The starting design is an antibody Fv modelled against DNA polymerase III subunit theta from Serratia, with loops from both chains resting on a largely helical surface.

Target: MSLYYRGYSGNYVGKLHADIAASCVAGKERLNLPVTPALVEAEQPEHLRRYFKQRLEHYRQVAQRLPPEKING

Starting Fv: VH: QVQLQESGPGLVKPSETLSLTCTVSGFSVSDNALHWVRQAPGKGLEWLGVIDTSGETIYNTPFTSRLTISVDTSKNQFSLKLSSVTAADTAVYYCARDDYFALEHWGQGTLVTVSS VL: EIVLTQSPDFQSVTPKEKVTITCRASQSVIFFLHWYQQKPDQSPKLLIKHISVLESGIPSRFSGSGSGTDFTLTINSLEAEDAATYYCQQSFSASLTFGQGTKLEIK

The two are predicted to dock like this:
Amino acid sequence: MSLYYRGYSGNYVGKLHADIAASCVAGKERLNLPVTPALVEAEQPEHLRRYFKQRLEHYRQVAQRLPPEKING
Amino acid sequence: QVQLQESGPGLVKPSETLSLTCTVSGFSVSDNALHWVRQAPGKGLEWLGVIDTSGETIYNTPFTSRLTISVDTSKNQFSLKLSSVTAADTAVYYCARDDYFALEHWGQGTLVTVSS
Amino acid sequence: EIVLTQSPDFQSVTPKEKVTITCRASQSVIFFLHWYQQKPDQSPKLLIKHISVLESGIPSRFSGSGSGTDFTLTINSLEAEDAATYYCQQSFSASLTFGQGTKLEIK
Repeated sequence: MSLYYRGYSGNYVGKLHADIAASCVAGKERLNLPVTPALVEAEQPEHLRRYFKQRLEHYRQVAQRLPPEKING
Repeated sequence: QVQLQESGPGLVKPSETLSLTCTVSGFSVSDNALHWVRQAPGKGLEWLGVIDTSGETIYNTPFTSRLTISVDTSKNQFSLKLSSVTAADTAVYYCARDDYFALEHWGQGTLVTVSS
Repeated sequence: EIVLTQSPDFQSVTPKEKVTITCRASQSVIFFLHWYQQKPDQSPKLLIKHISVLESGIPSRFSGSGSGTDFTLTINSLEAEDAATYYCQQSFSASLTFGQGTKLEIK
């Protein structure tokens, strides 16, 4: 459990941490590195899990448009 | 239809408090995180802080002792107060709406001059 | 604090040519790098967020690329109205920072 995800109920910081986690998942997926998206989602505060999933799809799309050696997840 | 407009005194004396208001339309201050950014004449952009939808604030480190950002939901406004100003605080001040951690919509900016 | 260093500080450019502006972060910002244009006497305008996503209404001659710490804004066939100062901004930290700016003037 990350203190960042459990210690914040504020809209801005909690969303920032969820976006970072989502971008890291997308980055790993693009590089074929091991990641289990469902576990990362479960680490998010419950009220941010829908938001996390929306952002994960966004970063998956961003990662697809970047050259493979340019993804930094 | 989203608009932000800064307002406040254009001239502030040293040691006094700079006080600005951002009036917004096309969205509610209670639904968006809102930022203040400034730009000294001929210089770059300097982020001052953000207020989120829960009313919690994050200030840029040099300003933590002097800066207050607040919101008035009944007027659909948010405000900046910067205490103990000096000539170094002379700048154009911008308010801006957050969009996924970038600043999508900006006000026109208002010049505040700190001078005796 | 995450420091963003742009290069060059200033560039005199010829219309129709390709222009490249770089931004280097003092630590990885992953995808959290955004670009702004500021024309003389105007407010900054968001061009690109998350490295490469063009904002609505931004001409396709603008593109962004990069990874981690090294990022590039490209103007592919410069127009006269692109004379402006360009800033990168990171949001990997809750304490946002901007690069120092790159000013483009038409030669």

The structures and binding outcomes here are all predictions, with no experimental measurements behind them. Binder residues carry H: or L: for the heavy or light chain, target residues have no prefix, and numbering is sequential along each chain.

The heavy chain gathers H:A33, H:H35, H:V50, H:D52 and H:I58 around Y12, while H:D52 and H:T53 hydrogen-bond to N11. In CDR-H3, H:F101 lies against Y12, K15, L16 and D19, and H:Y100 meets Y51 and R55. The light chain covers I20, S23 and Y59, largely with aromatic side chains, and reaches out to L66.

## Design 1: L:H50L/S91W

Compared with the starting design, L:H50L/S91W is predicted to reduce affinity sharply. L:H50 in CDR-L2 rests on Y59 and hydrogen-bonds to it, whereas L:S91 in CDR-L3 only grazes L16. Leucine cannot make that bond, and tryptophan may be too large for the serine's place. The variant has no reliable pose in which to check either idea, and both edits are dropped.

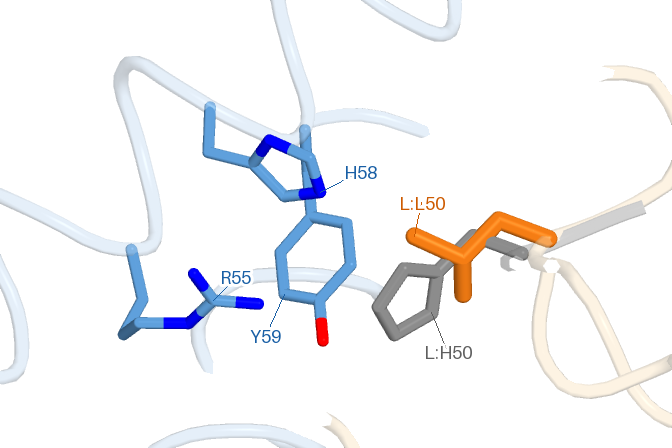
L:H50L near R55, H58 and Y59, with the old side chain gray, the new one orange and target residues blue. Each close-up shows one of several predicted models, with close polar atoms joined by dashes; the text goes by what most predictions agree on, which may be fewer bonds.

## Design 2: H:T53V

Under H:T53V, the predicted interaction is essentially unaffected. The CDR-H2 threonine hydrogen-bonds to N11, while valine, similar in shape but lacking the hydroxyl, merely brushes G10 and N11. That bond alone seems to be worth little. The starting design stays.

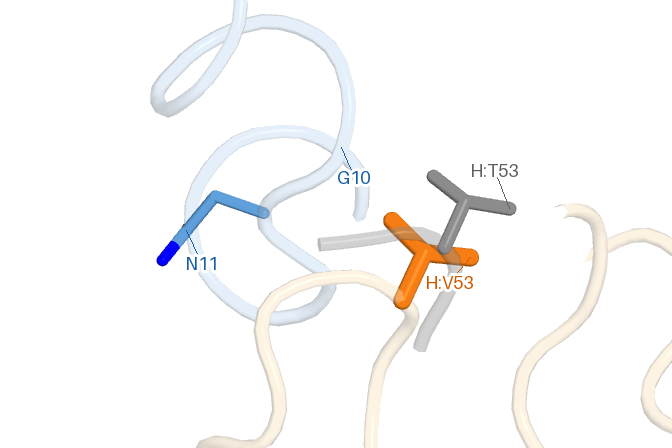
H:T53V beside G10 and N11.

## Design 3: L:F31H/A94P

Here L:F31H/A94P is evaluated, and the result is a tighter predicted binder than the starting design. In CDR-L1, phenylalanine lies across S23, Y59, V62 and L66; histidine keeps a ring against Y59 and hydrogen-bonds to S23. In CDR-L3, an alanine that scarcely reaches Y12 and L16 becomes a proline seated on V13 and L16, a good chemical match for its nonpolar ring.

The pose shifts, taking L:F32 off S23 and Y59 and ending the packing of L:H50 against Y59. Either edit could account for the net gain, and both are carried forward.

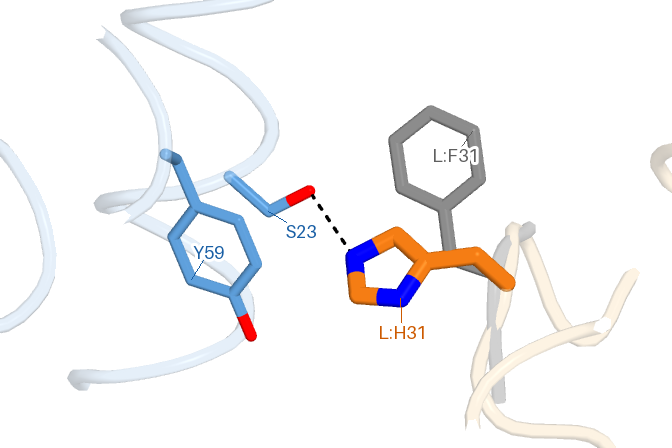
L:F31H with S23 and Y59, the old binder superposed on the new pose.

## Design 4: H:D52F/S54W

The binder is altered by H:D52F/S54W, and its modelled grip loosens greatly. In the best design so far, H:D52 sits against N11 and Y12 and bonds to the Y12 backbone, while H:S54 bonds to the G10 backbone. Two bulky aromatics probably cannot reproduce this close polar fit of CDR-H2, though no dependable pose emerges to show it. Neither is kept.

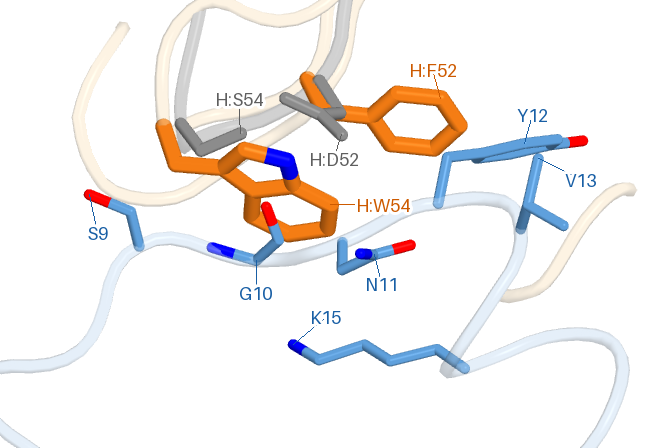
H:D52F/S54W around G10, N11 and Y12, the variant superposed on the earlier pose.

## Design 5: H:F101L/L:L96E

With H:F101L/L:L96E, the prediction flags a large affinity loss. H:F101 spans Y12, K15, L16 and D19, and L:L96 in CDR-L3 just reaches Y12. Leucine offers less surface than the ring, and glutamate may bring an unpaired charge into a sheltered spot. The variant cannot be placed with confidence, so both explanations are conjecture. The pair is discarded.

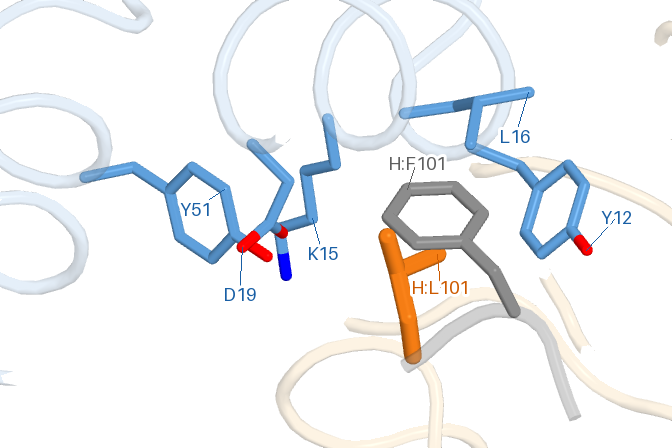
H:F101L among Y12, K15, L16, D19 and Y51.

## Design 6: L:F32Y/L96P

What L:F32Y/L96P does is boost predicted binding. L:F32 in CDR-L1 lies against L16, D19 and I20. Tyrosine stays on D19 and I20 and adds hydrogen bonds to the D19 side chain and the backbone of both residues. L:P96 touches Y12 as lightly as the leucine does, and elsewhere H:T53 loses a bond to the G10 backbone. The new hydroxyl is the more visible explanation, but proline could also help by shaping CDR-L3. Both edits are kept.

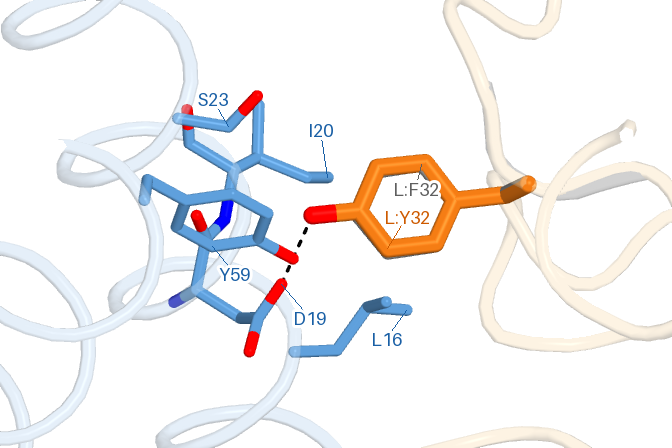
L:F32Y with L16, D19, I20, S23 and Y59, the old binder superposed on the new pose.

## Design 7: H:Y100R/L:H31M/L:Y32F

Compared with the best design so far, H:Y100R/L:H31M/L:Y32F is predicted to reduce affinity substantially. H:Y100 leans on R55; arginine keeps that contact but puts two positive charges close together. L:M31 touches S23 and Y59 without the histidine's hydrogen bonds to them, and L:F32 gives up the tyrosine's bonds while picking up packing on S23 and Y59. L:P94 also leaves V13. Repulsion and lost polar contacts may both contribute, and none of the edits is retained.

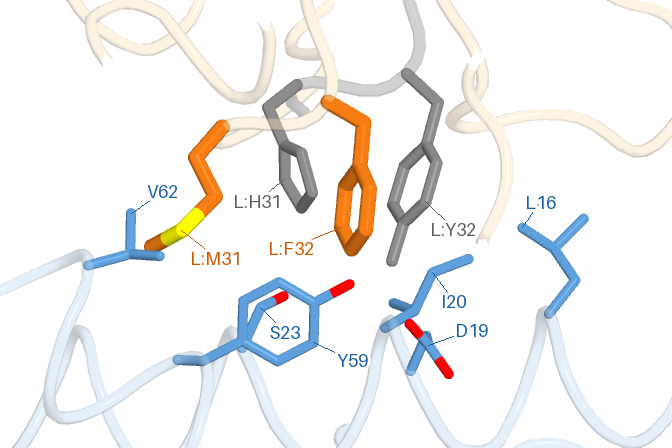
L:Y32F/H31M near D19, I20, S23 and Y59.

## Design 8: H:E56N

Under H:E56N, binding is expected to stay about the same. The CDR-H2 glutamate skims G10 and the asparagine skims N11, so the charge at this peripheral position appears to matter little. The edit is not taken up.

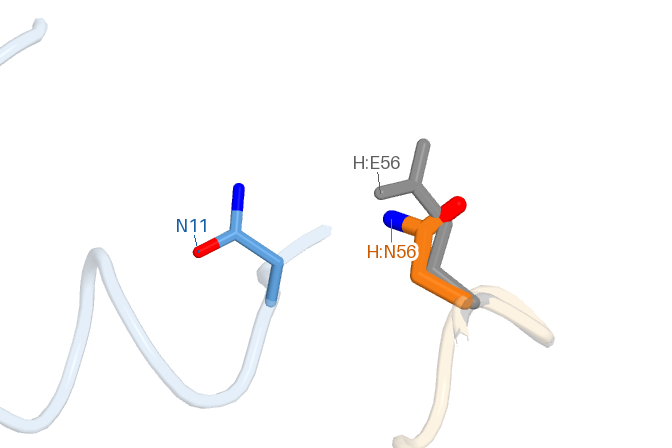
H:E56N beside N11, the old binder superposed on the new pose.

## Design 9: H:S54G/H:F101R/L:Y32G

The candidate is H:S54G/H:F101R/L:Y32G, and it is modelled as a far looser binder. H:S54 now has only glancing contact with G10 and N11, but the other two positions are central. Arginine replaces the ring lying over Y12 and L16 with a positive charge near K15, and glycine removes the whole side chain that holds D19 and I20. Those are plausible causes, although there is no trustworthy pose to inspect. All three edits are left behind.

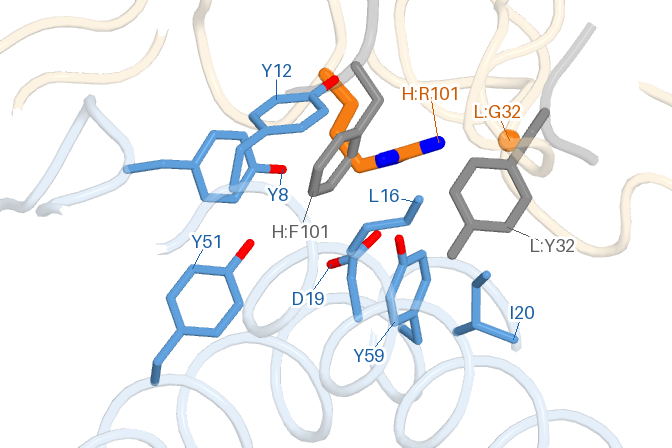
H:F101R/L:Y32G with Y12, L16, D19 and I20.

## Design 10: H:V50M

The binder receives H:V50M, and its computed grip remains much as it was. Both side chains contact Y12 from CDR-H2. With methionine, H:D98 gains a hydrogen bond to Y12 while H:H35 loses its packing there, which looks like an even trade. Valine stays.

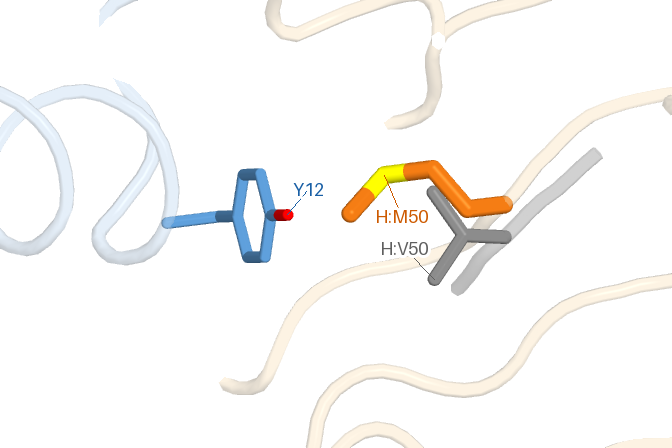
H:V50M against Y12.

## Design 11: H:S54F/L:P94F

For H:S54F/L:P94F, the prediction points to a steep fall in affinity. H:F54 reaches N11 and H47 where serine makes little contact, and L:F94 adds H17 to the proline's V13 and L16. However, the pose moves, and L:Y32 loses its bond to the D19 backbone. The contacts alone do not explain so large a fall; perhaps the rings push the Fv out of a better seating. Neither edit is kept.

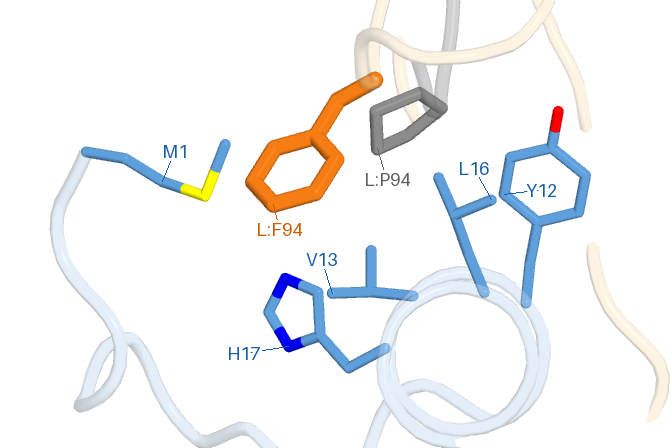
L:P94F with M1, Y12, V13, L16 and H17.

## Design 12: H:D52T

What H:D52T does is cut predicted binding severely. The aspartate nestles against N11 and Y12 and hydrogen-bonds to the backbone of each, whereas the threonine variant finds no convincing pose. A carboxylate is a good acceptor for backbone amides, and the shorter, branched threonine presumably cannot match its geometry. This lone edit shows that being small and polar is not enough here, and aspartate remains.

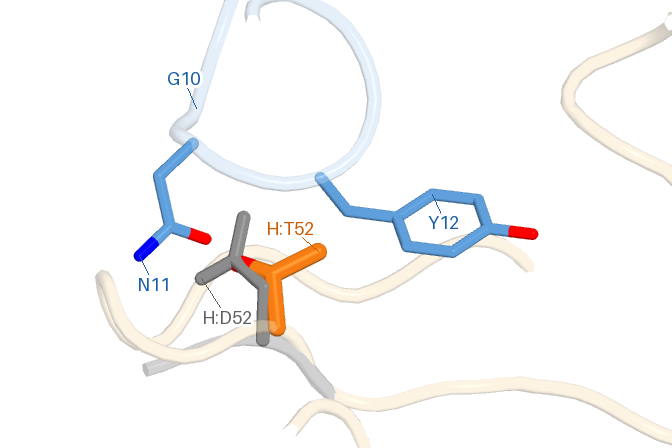
H:D52T near G10, N11 and Y12, the variant superposed on the earlier pose.

## Design 13: H:T53D

H:T53D, compared with the best design so far, is predicted to enhance affinity. Aspartate preserves the hydrogen bond to N11, packs against that residue and forms a salt bridge with K15. Since valine gives up the N11 bond at no clear cost, the charge pair is the likeliest source of the gain. The edit is carried forward.

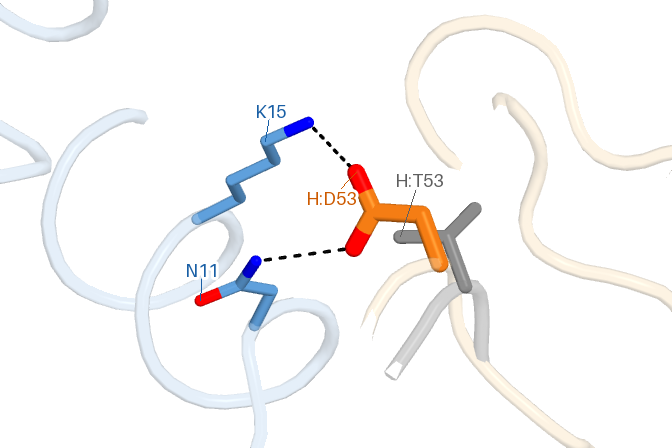
H:T53D with N11 and K15.

## Design 14: H:E56A/L:I30M/L:S95L

Under H:E56A/L:I30M/L:S95L, the modelled interaction is favoured. In CDR-L1, isoleucine hardly reaches I20, while the longer methionine settles against both M1 and I20. H:A56 trades the glutamate's packing on G10 for faint contact with S9 and G10, and L:L95 brushes Y8 where serine has no consistent partner.

Elsewhere, L:P94 gains Y8, L:H31 bonds to Y59 instead of S23, H:D52 comes off G10, and L:Y32 loses its bond to the D19 backbone. Wider nonpolar coverage may outweigh these losses, but no edit is isolated. All three are kept.

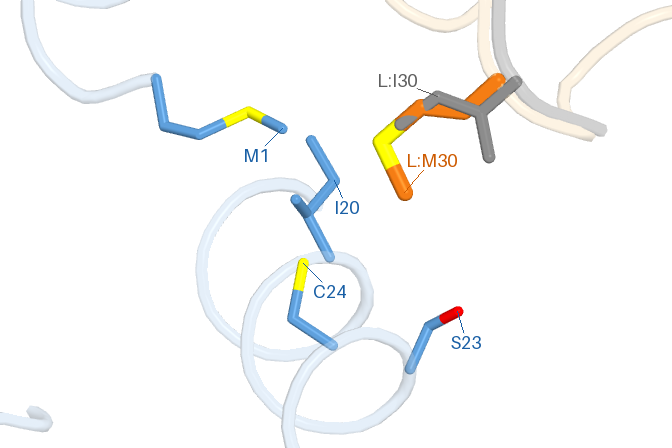
L:I30M among M1, I20, S23 and C24.

## Design 15: H:F101N/L:P94M

The binder is changed by H:F101N/L:P94M, and its predicted hold weakens greatly. Asparagine retains only marginal contact with Y12, L16 and D19, where phenylalanine covers these and K15. L:P94, which now sits on Y4, Y5 and Y8, gives way to a methionine on Y5 and V13. The salt bridge from H:D53 to K15 also disappears, and new contacts of H:D52 with G10 and H:I58 with Y12 apparently cannot compensate. The pair is dropped.

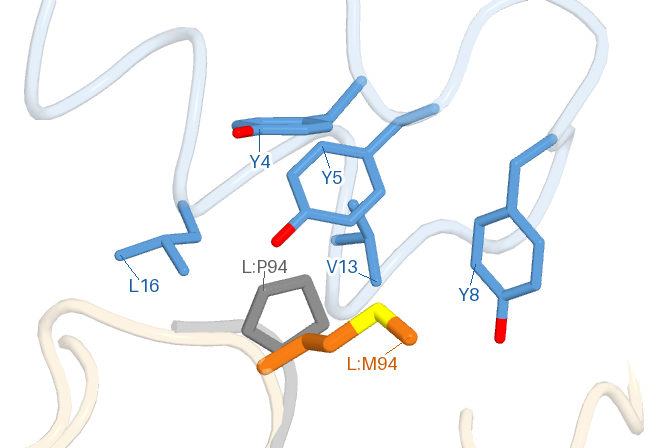
L:P94M with Y4, Y5, Y8, V13 and L16.

## Design 16: H:I58L/L:S91V

Here H:I58L/L:S91V is evaluated, giving a looser predicted binder. The CDR-H2 isoleucine fits against Y8 and V13, but leucine only skirts them and Y12. L:V91 touches Y12 and L16 as slightly as serine does, and L:P94 loses Y8. Isoleucine's branching may suit this surface better, though the valine could share responsibility. Neither edit is adopted.

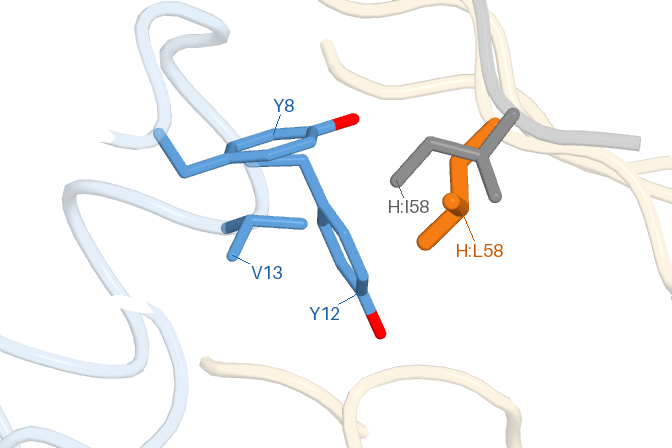
H:I58L beside Y8, Y12 and V13.

## What the predictions favour

Design 14 is the best overall, with a confidently modelled interface and far better predicted binding than the start. It carries H:T53D/E56A and L:I30M/F31H/F32Y/A94P/S95L/L96P.

Final Fv: VH: QVQLQESGPGLVKPSETLSLTCTVSGFSVSDNALHWVRQAPGKGLEWLGVIDDSGATIYNTPFTSRLTISVDTSKNQFSLKLSSVTAADTAVYYCARDDYFALEHWGQGTLVTVSS VL: EIVLTQSPDFQSVTPKEKVTITCRASQSVMHYLHWYQQKPDQSPKLLIKHISVLESGIPSRFSGSGSGTDFTLTINSLEAEDAATYYCQQSFSPLPTFGQGTKLEIK

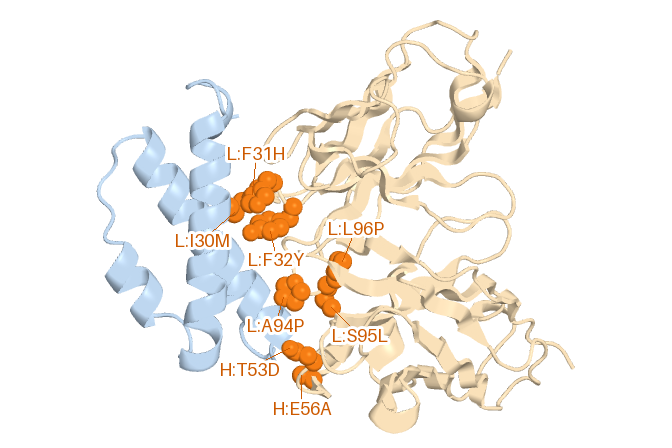
The whole final complex, with the target pale blue, the binder pale orange and side chains that differ from the start as orange spheres.

On the heavy chain, the predictions favour enclosing Y12 with H:A33, H:H35, H:V50 and an aromatic H:F101, although every replacement of that ring comes with other edits. The cleanest evidence is for two aspartates: H:D52 on the backbone of N11 and Y12, and H:D53 facing K15. H:I58 supplies branched nonpolar packing on Y8 and V13, and H:Y100 an uncharged ring against Y51 and R55.

On the light chain, they favour rings that also hydrogen-bond, L:H31 at Y59 and L:Y32 at D19 and I20. Nonpolar L:M30, L:F92 and L:P94 together cover I20 and the N-terminal M1, Y4, Y5 and Y8, with L:Q27 bonding to Y4. These preferences rest on combined edits and modelled contacts.

There is some latitude at H:50 and H:56. The changes to avoid, as far as mostly grouped edits can tell, are replacing H:D52, losing the ring at H:101, stripping the polar groups from L:31 and L:32, placing positive charge beside R55 or K15, and crowding H:54, L:91 or L:94 with large aromatics.